# Mutating an antibody Fv against a Capnocytophaga antitoxin

The target was a ribbon-helix-helix domain protein from Capnocytophaga, the antitoxin component of a toxin-antitoxin system.

Target sequence: MLLEEEFEKALSLKEEPKSSLLMIDLVLLARSENISDKEIKATLRHLFVKYYEEGNNNNGESRDKADKIADLLDAIEYDRV

Starting Fv: VH: EVKLVESEGGLVQPGSSMKFSCTASGFNFSNGWMAWVRQVPGKGLEWVANIVGLADKIDYLDSLKSRFIISRDNAKNILYLQMSSLKSEDTATYYCARYNYSTRSLYWGQGTTLTVSS VL: DIVMTQSQKFMSTSVGDRVSVTCKASQNIGNYLAWYQQKPGQSPKALIYSASNRLSGVPDRFTGSGSGTDFTLTINNVQSEDLAYFCQQYYNSPFTFGGGTKLEIK

Here is the predicted structure of the unmutated complex.
């Protein structure tokens, strides 16, 4: 599974909660394919940095993506996902 | 519950150095977006510096970046602000703050006052 | 840097009134605006994020509106403890604040 690409596809959906729920489903799917939480978090952190930097260039859409990723990382960290 | 507790403030002379600490709990500190914001009499609120923990990125207010250093200790959950070459215009209440990604807003500590005066 | 302007520094009002606090950004910031309340001797507390979303526990007498460059915090049923309000943009670093609006309660 190309985890980074799947996360980016989910983040490109404009409809909530569909986008956020798909992000959660991708975490669960990645685990079922034996991708470690360490690797899932690393992928999400890489995407956070990308969208955070784009957001600082007057890109509100990328800022929204960064915030969603950070919220998901917190959910994984505290066993809510 | 998030808690942010700043160290004691003080009165110092111009040209002095001072270091504030902020002890944090109730969230993942190493991933946190942490900031120092000051309330300057007559000028209101100023964003001093931040660490975006997830990105390991530090930003400063441009006018302060030569004199102020933000840092942290992730093992102890402590945020720091090292201030050097202090001027009277640095007199302010300094707040430790945490950006909440879910509510896109700041949670503020109770603040600590620095007075820079002869 | 994005300049946030609150054109009224002071507003006179009475308990029970409806007041509107305005905030103008120097460029389009979408809805990347928060409102904070500060009471005497206390640190700021967040009221509104994303221009119009109330934080949990914030009474519905506080309403945020606007997008782009012009934003309003409307306070219904002003109470004796409603003192100062600040807007803040979080669109671009450095995040910047309005100068604040203090309610003078009669």

The site was mostly helical, running from an aromatic patch at Phe48 and Tyr52, through a loop containing Asn58, to a stretch bearing Arg63 and the acidic Asp64, Asp67 and Asp71. All structures and binding changes here were computed, and none was measured.

Binder residues are marked HC (heavy chain) or LC (light chain), and unmarked residues are the target's. Numbering is sequential along each chain. Each mutant was compared with the parent, the best design up to that point.

## HC R104K and LC P94R

HC Arg104 formed salt bridges with Asp64 and Asp67, while LC Pro94 had no lasting contact. With these mutations, predicted binding went up, and the mutant became the parent.

HC Lys104 kept both bridges, and LC Arg94 stayed off the target. Neighbouring LC Ser93 gained contacts with Tyr52 and Asn56, though LC Gln27 and LC Asn92 each lost one. Removing the proline may have let the loop settle differently, but neither mutation was tested alone.

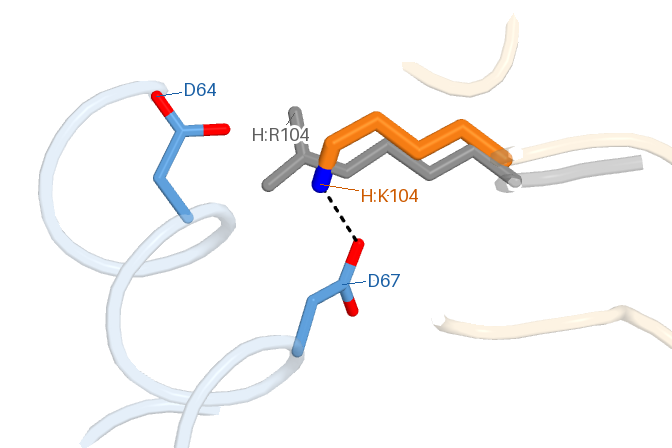
HC R104K beside Asp64 and Asp67, with the old side chain gray, the new one orange and target residues blue. The close-ups each come from a single predicted structure, whose polar contacts are dashed; the text counts only contacts that most of the models share.

## HC K104Q and LC F95H

HC Lys104 bridged Asp64 and Asp67, and LC Phe95 only grazed Arg63. Modelled binding after these mutations remained comparable, so the parent stayed.

HC Gln104 hydrogen-bonded to both aspartates, and LC His95 to Arg63. Either a neutral donor sufficed at HC 104, or the histidine made up for the lost charge.

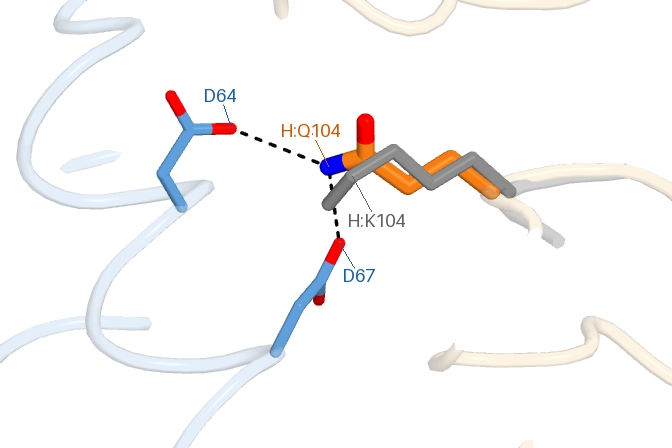
HC K104Q with Asp64 and Asp67.

## HC W33N and HC K57L

HC Trp33 lay against Tyr52 and Arg63, while HC Lys57 touched Tyr52 and paired with Glu53. In predicted binding, this mutant was a step backward.

HC Asn33 made no lasting contact, and HC Leu57 kept Tyr52 but lost the salt bridge. Removing the broad indole surface plausibly mattered, although the two losses were not separated.

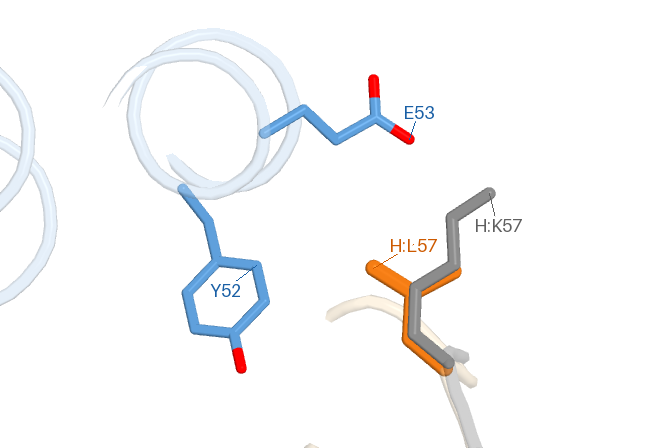
HC K57L with Tyr52 and Glu53.

## HC Y101H and LC Y32K

HC Tyr101 rested on Phe48, Asp67 and Ala70. LC Tyr32 touched and hydrogen-bonded to both Gly60 and Asp64. When the two mutations were introduced, computed binding improved, and this mutant became the parent.

HC His101 preserved the packing and added a hydrogen bond to Asp67. LC Lys32 stayed on Gly60 and formed a salt bridge with Asp64, while HC Lys104 gave up both its bridges and simply leaned on Asp67. The acidic helix apparently suited the new pair of partners.

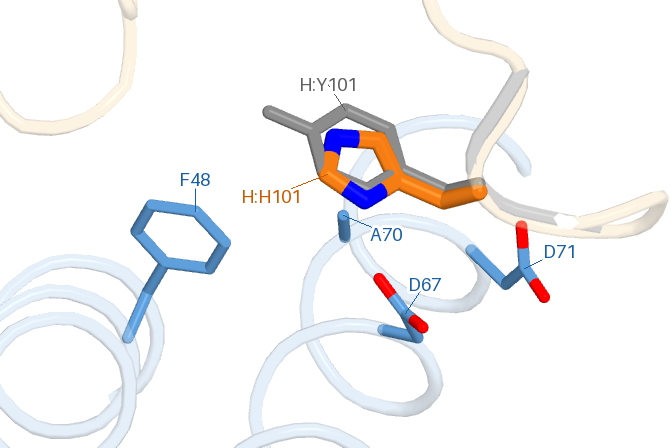
HC Y101H with Phe48, Asp67, Ala70 and Asp71.

## HC V52N and HC L54H

HC Val52 contacted Phe48 and Tyr52, and HC Leu54 sat against Phe48, Ala70 and Leu73. Here, predicted binding went down sharply.

The mutant could not be placed reliably on the target. Both mutations brought polar groups to a hydrophobic patch, where shedding water would probably cost more than it returned.

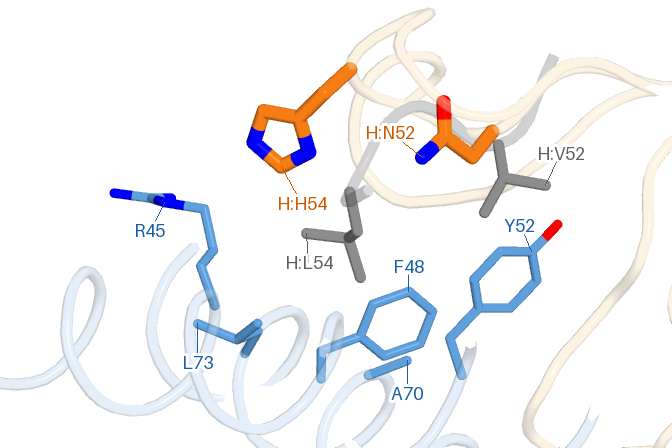
HC V52N and HC L54H laid onto the parent's pose, with Arg45, Phe48, Tyr52, Ala70 and Leu73.

## LC K32Y and LC Y91F

LC Lys32 touched Gly60 and bridged Asp64. LC Tyr91 lay on Asn58 and Gly60 and hydrogen-bonded to the Asn58 backbone. Expected binding after these mutations was much the same, and the parent was retained.

LC Phe91 kept only the Asn58 packing. LC Tyr32 recovered its hydrogen bonds and HC Lys104 both its salt bridges, suggesting that Asp64 could be satisfied in more than one way.

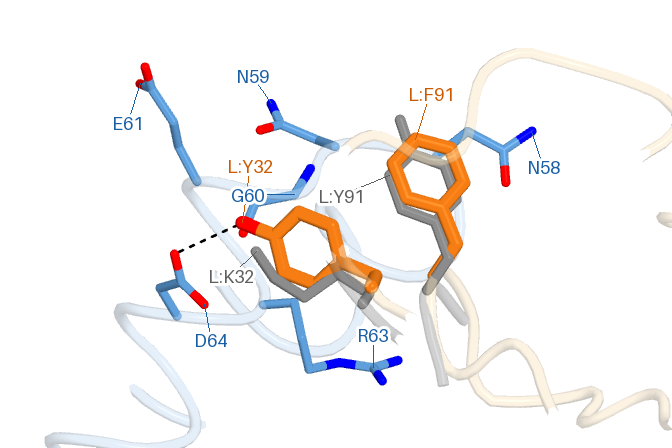
LC K32Y and LC Y91F with Asn58, Gly60, Arg63 and Asp64.

## HC N28R and LC Y90R

Both original residues made backbone hydrogen bonds, HC Asn28 to Tyr78 and LC Tyr90 to Arg63. In modelled binding, the mutant fell behind the parent.

HC Arg28 kept its bond and added a salt bridge to Glu77. LC Arg90 reached Asp64 and Asp67, but lost its backbone bond and sat close to Arg63. Repulsion there may have outweighed the new bridges.

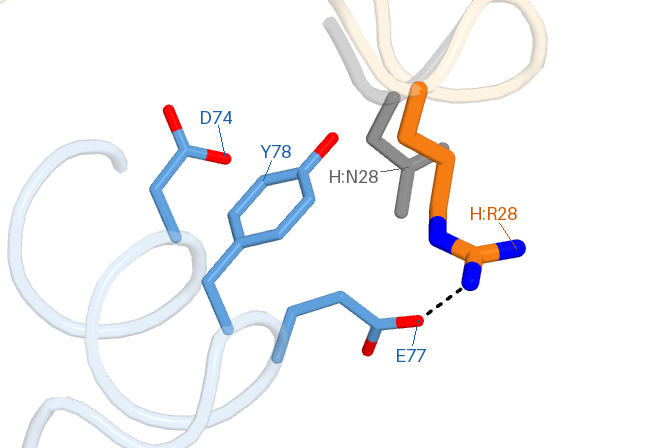
HC N28R with Asp74, Glu77 and Tyr78.

## HC L54Y and HC Y99T

HC Leu54 covered Phe48, Ala70 and Leu73, while HC Tyr99 rested on Arg63 and hydrogen-bonded to it and to Asp67. With both mutations introduced, predicted binding declined steeply.

No dependable pose emerged. Tyrosine may have crowded the hydrophobic patch, and threonine was probably too short to span Arg63 and Asp67.

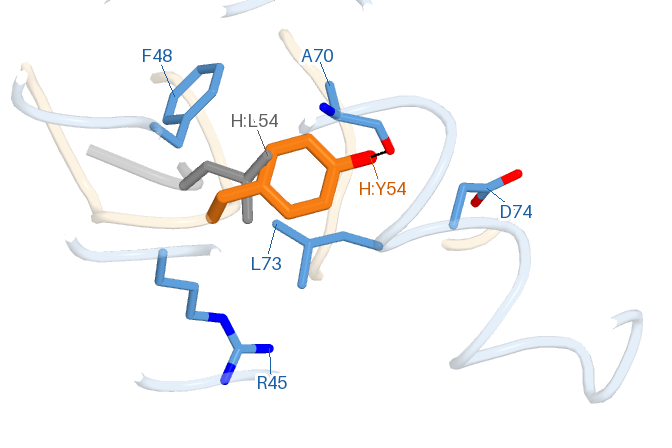
HC L54Y with Arg45, Phe48, Ala70, Leu73 and Asp74.

## HC K57E and LC Y91F

HC Lys57 touched Tyr52 and bridged Glu53, and LC Tyr91 engaged Asn58 and Gly60. For this pair, computed binding stayed put, leaving the parent in place.

HC Glu57 still touched Tyr52 despite facing the like-charged Glu53, and LC Phe91 again lost the hydroxyl's bond. Neither polar contact looked essential, which pointed to HC Trp33 as the likelier loss in the earlier HC W33N and HC K57L mutant.

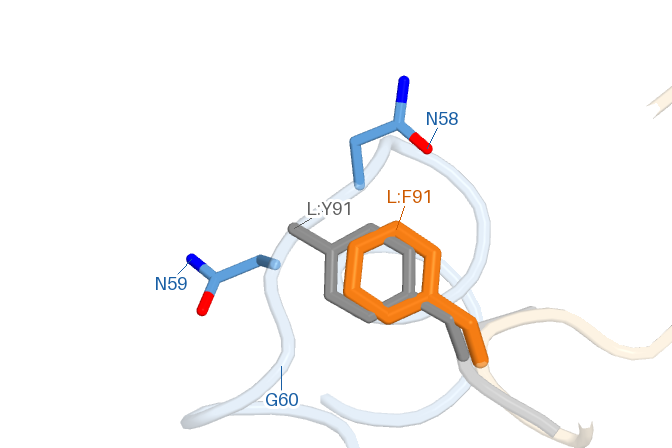
LC Y91F with Asn58, Asn59 and Gly60.

## HC N28H and HC H101Y

HC Asn28 bonded to Tyr78 through its backbone. HC His101 lay on Phe48, Asp67 and Ala70, hydrogen-bonding to Asp67. Predicted binding after these mutations remained comparable, and neither was kept.

HC His28 retained the backbone bond and touched Glu77. HC Tyr101 kept the packing without the hydrogen bond, while salt bridges formed from HC Arg98 to Asp74 and HC Lys104 to Asp67, perhaps compensating. Both tyrosine reversions had now been tolerated alongside other mutations, so credit for the earlier gain stayed unassigned.

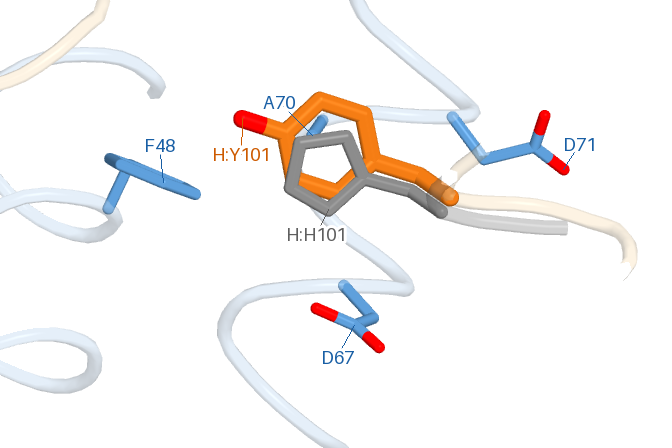
HC H101Y with Phe48, Asp67, Ala70 and Asp71.

## HC F27M and HC L54M

HC Phe27 only brushed Tyr78, whereas HC Leu54 nestled against Phe48, Ala70 and Leu73. In expected binding, this mutant was a step down.

HC Met54 kept all three contacts and added a backbone hydrogen bond to Arg45, and HC Met27 made one to Tyr78. The contacts did not explain the loss.

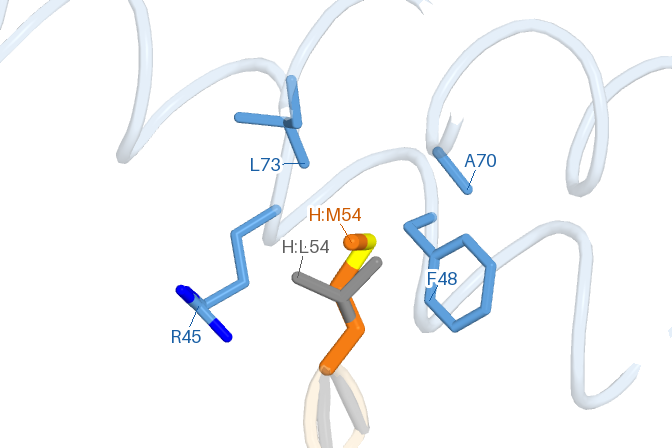
HC L54M with Arg45, Phe48, Ala70 and Leu73.

## LC K32E and LC Y90M

LC Lys32 touched Gly60 and paired with Asp64, and the LC Tyr90 backbone bonded to Arg63. When these mutations entered the parent, modelled binding declined.

LC Met90 preserved the backbone bond, but LC Glu32 set a negative charge beside Asp64. That repulsion was the likelier cause, even though HC Lys104 took over the salt bridge.

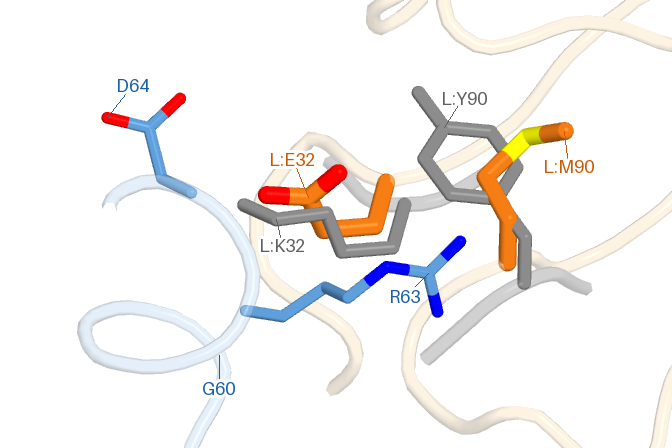
LC K32E and LC Y90M with Gly60, Arg63 and Asp64.

## LC Y90F and LC Y91R

These adjacent tyrosines held Arg63 and the loop at Asn58 and Gly60, respectively. With them replaced, predicted binding went down by a wide margin.

The pose shifted. LC Phe90 only skimmed the target's Ser32, away from the original site, LC Arg91 had no stable partner, and LC Lys32 left Gly60. Another positive charge near Arg63 may have been disruptive, but the mutations were not separated.

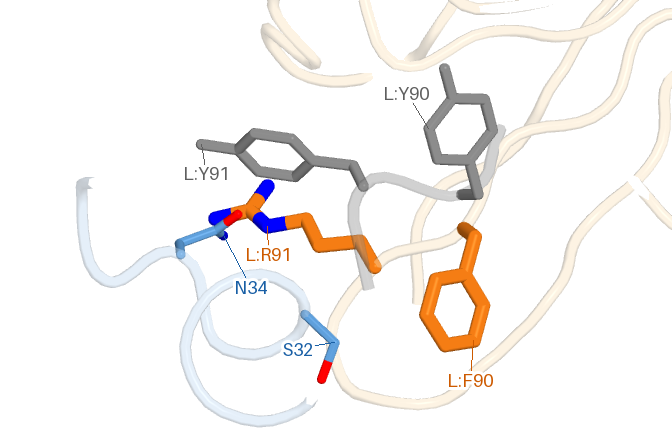
LC Y90F and LC Y91R with the target's Ser32 and Asn34, the parent laid onto the mutant's pose.

## LC Y90D and LC Y91F

In the parent, LC Tyr90 bonded to Arg63 through its backbone, and LC Tyr91 to the Asn58 backbone. Computed binding after these mutations was little changed, so the parent stood.

LC Asp90 kept its bond and added a salt bridge to Arg63, but lay near Asp67, which lost its bond to HC Tyr99. LC Phe91 stayed on Asn58, and HC Lys104 regained both bridges. Gains and losses seemed to cancel.

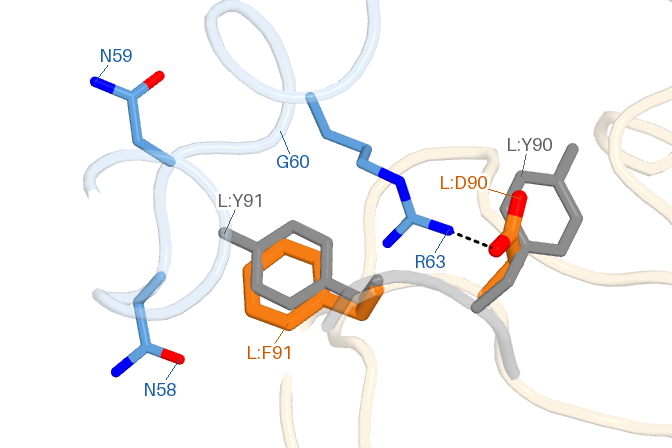
LC Y90D and LC Y91F with Asn58, Asn59, Gly60 and Arg63.

## HC S102G and LC Y91A

HC Ser102 made a backbone hydrogen bond to Asp71, and LC Tyr91 covered Asn58 and Gly60. In predicted binding, the mutant was neither a gain nor a loss and was set aside.

Both smaller residues made only glancing contacts. New ones arose elsewhere, including LC Asn28 to Asn58 and LC Lys32 to Arg63, so neighbours may have compensated. Even the ring at LC 91 appeared dispensable.

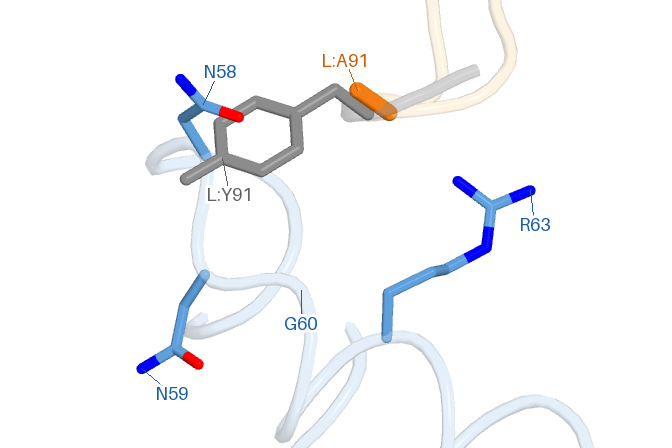
LC Y91A with Asn58, Asn59, Gly60 and Arg63.

## HC W33F and HC H101Y

HC Trp33 spanned Tyr52 and Arg63, and HC His101 lay across Phe48, Asp67 and Ala70. Once these mutations were introduced, expected binding declined.

HC Phe33 lost Tyr52 and scarcely reached Arg63. HC Tyr101 kept its packing but not the Asp67 hydrogen bond. Because HC H101Y had been tolerated before, the smaller ring at HC 33 was the likelier cause.

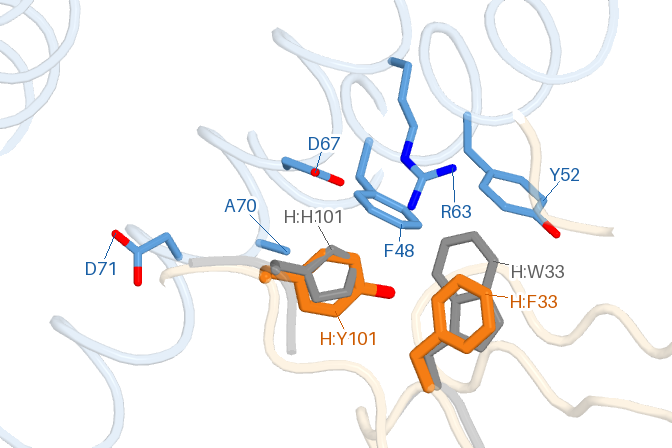
HC W33F and HC H101Y with Phe48, Tyr52, Arg63, Asp67, Ala70 and Asp71.

## HC Y99D and HC H101K

HC Tyr99 hydrogen-bonded to Arg63 and Asp67, and HC His101 linked Asp67 with Phe48 and Ala70. For this mutant, modelled binding went down heavily.

Its position on the target was uncertain. Aspartate might have repelled Asp67, and flexible lysine probably made a poor substitute for a ring against Phe48.

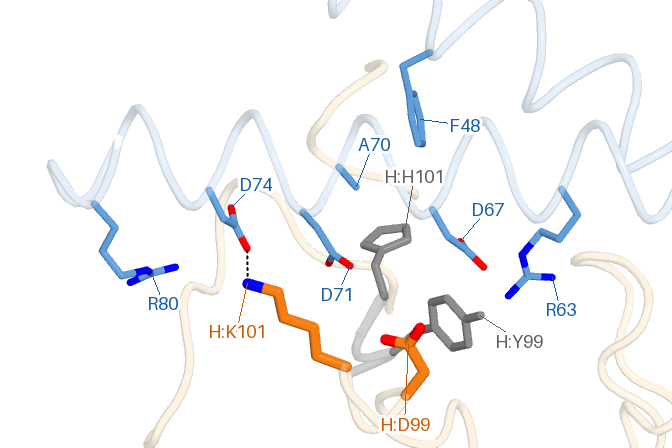
HC Y99D and HC H101K with Phe48, Arg63, Asp67, Ala70 and Asp71.

## HC A55V and HC S102A

HC Ala55 touched Phe48 and Tyr52, and the HC Ser102 backbone bonded to Asp71. Predicted binding after these mutations deteriorated.

HC Val55 additionally reached Val49, but HC Lys57 came off Tyr52 and HC Tyr99 stopped packing against Arg63. HC Ala102 lost the Asp71 bond, as glycine had without a net penalty, so the bulkier valine may have displaced its neighbours.

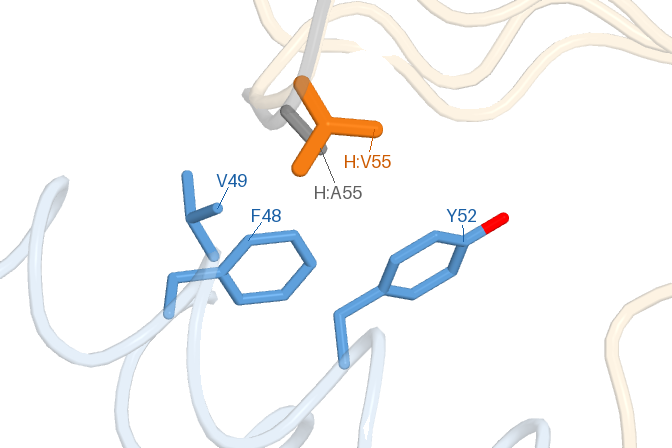
HC A55V with Phe48, Val49 and Tyr52.

## The best design and what the target wants

The best design carried HC Y101H, HC R104K, LC Y32K and LC P94R. It had a confidently modelled interface and was predicted to bind far better than the starting Fv.

Final Fv: VH: EVKLVESEGGLVQPGSSMKFSCTASGFNFSNGWMAWVRQVPGKGLEWVANIVGLADKIDYLDSLKSRFIISRDNAKNILYLQMSSLKSEDTATYYCARYNHSTKSLYWGQGTTLTVSS VL: DIVMTQSQKFMSTSVGDRVSVTCKASQNIGNKLAWYQQKPGQSPKALIYSASNRLSGVPDRFTGSGSGTDFTLTINNVQSEDLAYFCQQYYNSRFTFGGGTKLEIK

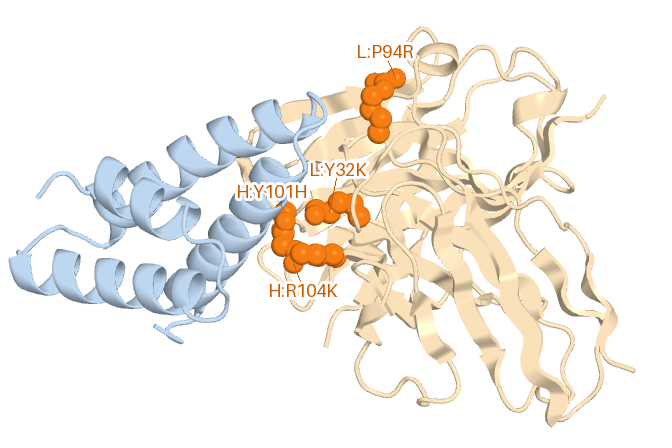
The whole final complex, with the target pale blue, the binder pale orange and side chains that differ from the start as orange spheres.

Mutations came in pairs, so preferences at single positions remained inferences. On the patch formed by Phe48, Tyr52, Ala70 and Leu73, the predictions favored compact hydrophobic side chains: HC Val52, HC Leu54 and HC Ala55. They also favored the large ring of HC Trp33 between Tyr52 and Arg63, HC Tyr99 linking Arg63 with Asp67, and histidine or tyrosine at HC 101.

Around Asp64 and Asp67, they favored cations or hydrogen-bond donors, such as lysine or tyrosine at LC 32 and lysine or glutamine at HC 104. LC Arg94 made no lasting contact but accompanied a gain. HC 28, HC 57, HC 102 and LC 91 each tolerated some substitution.

The predictions argued against polar or bulkier residues on the hydrophobic patch, smaller ones at HC 33 or HC 99, an acid facing Asp64 from LC 32, and arginine at LC 90 or LC 91 near Arg63.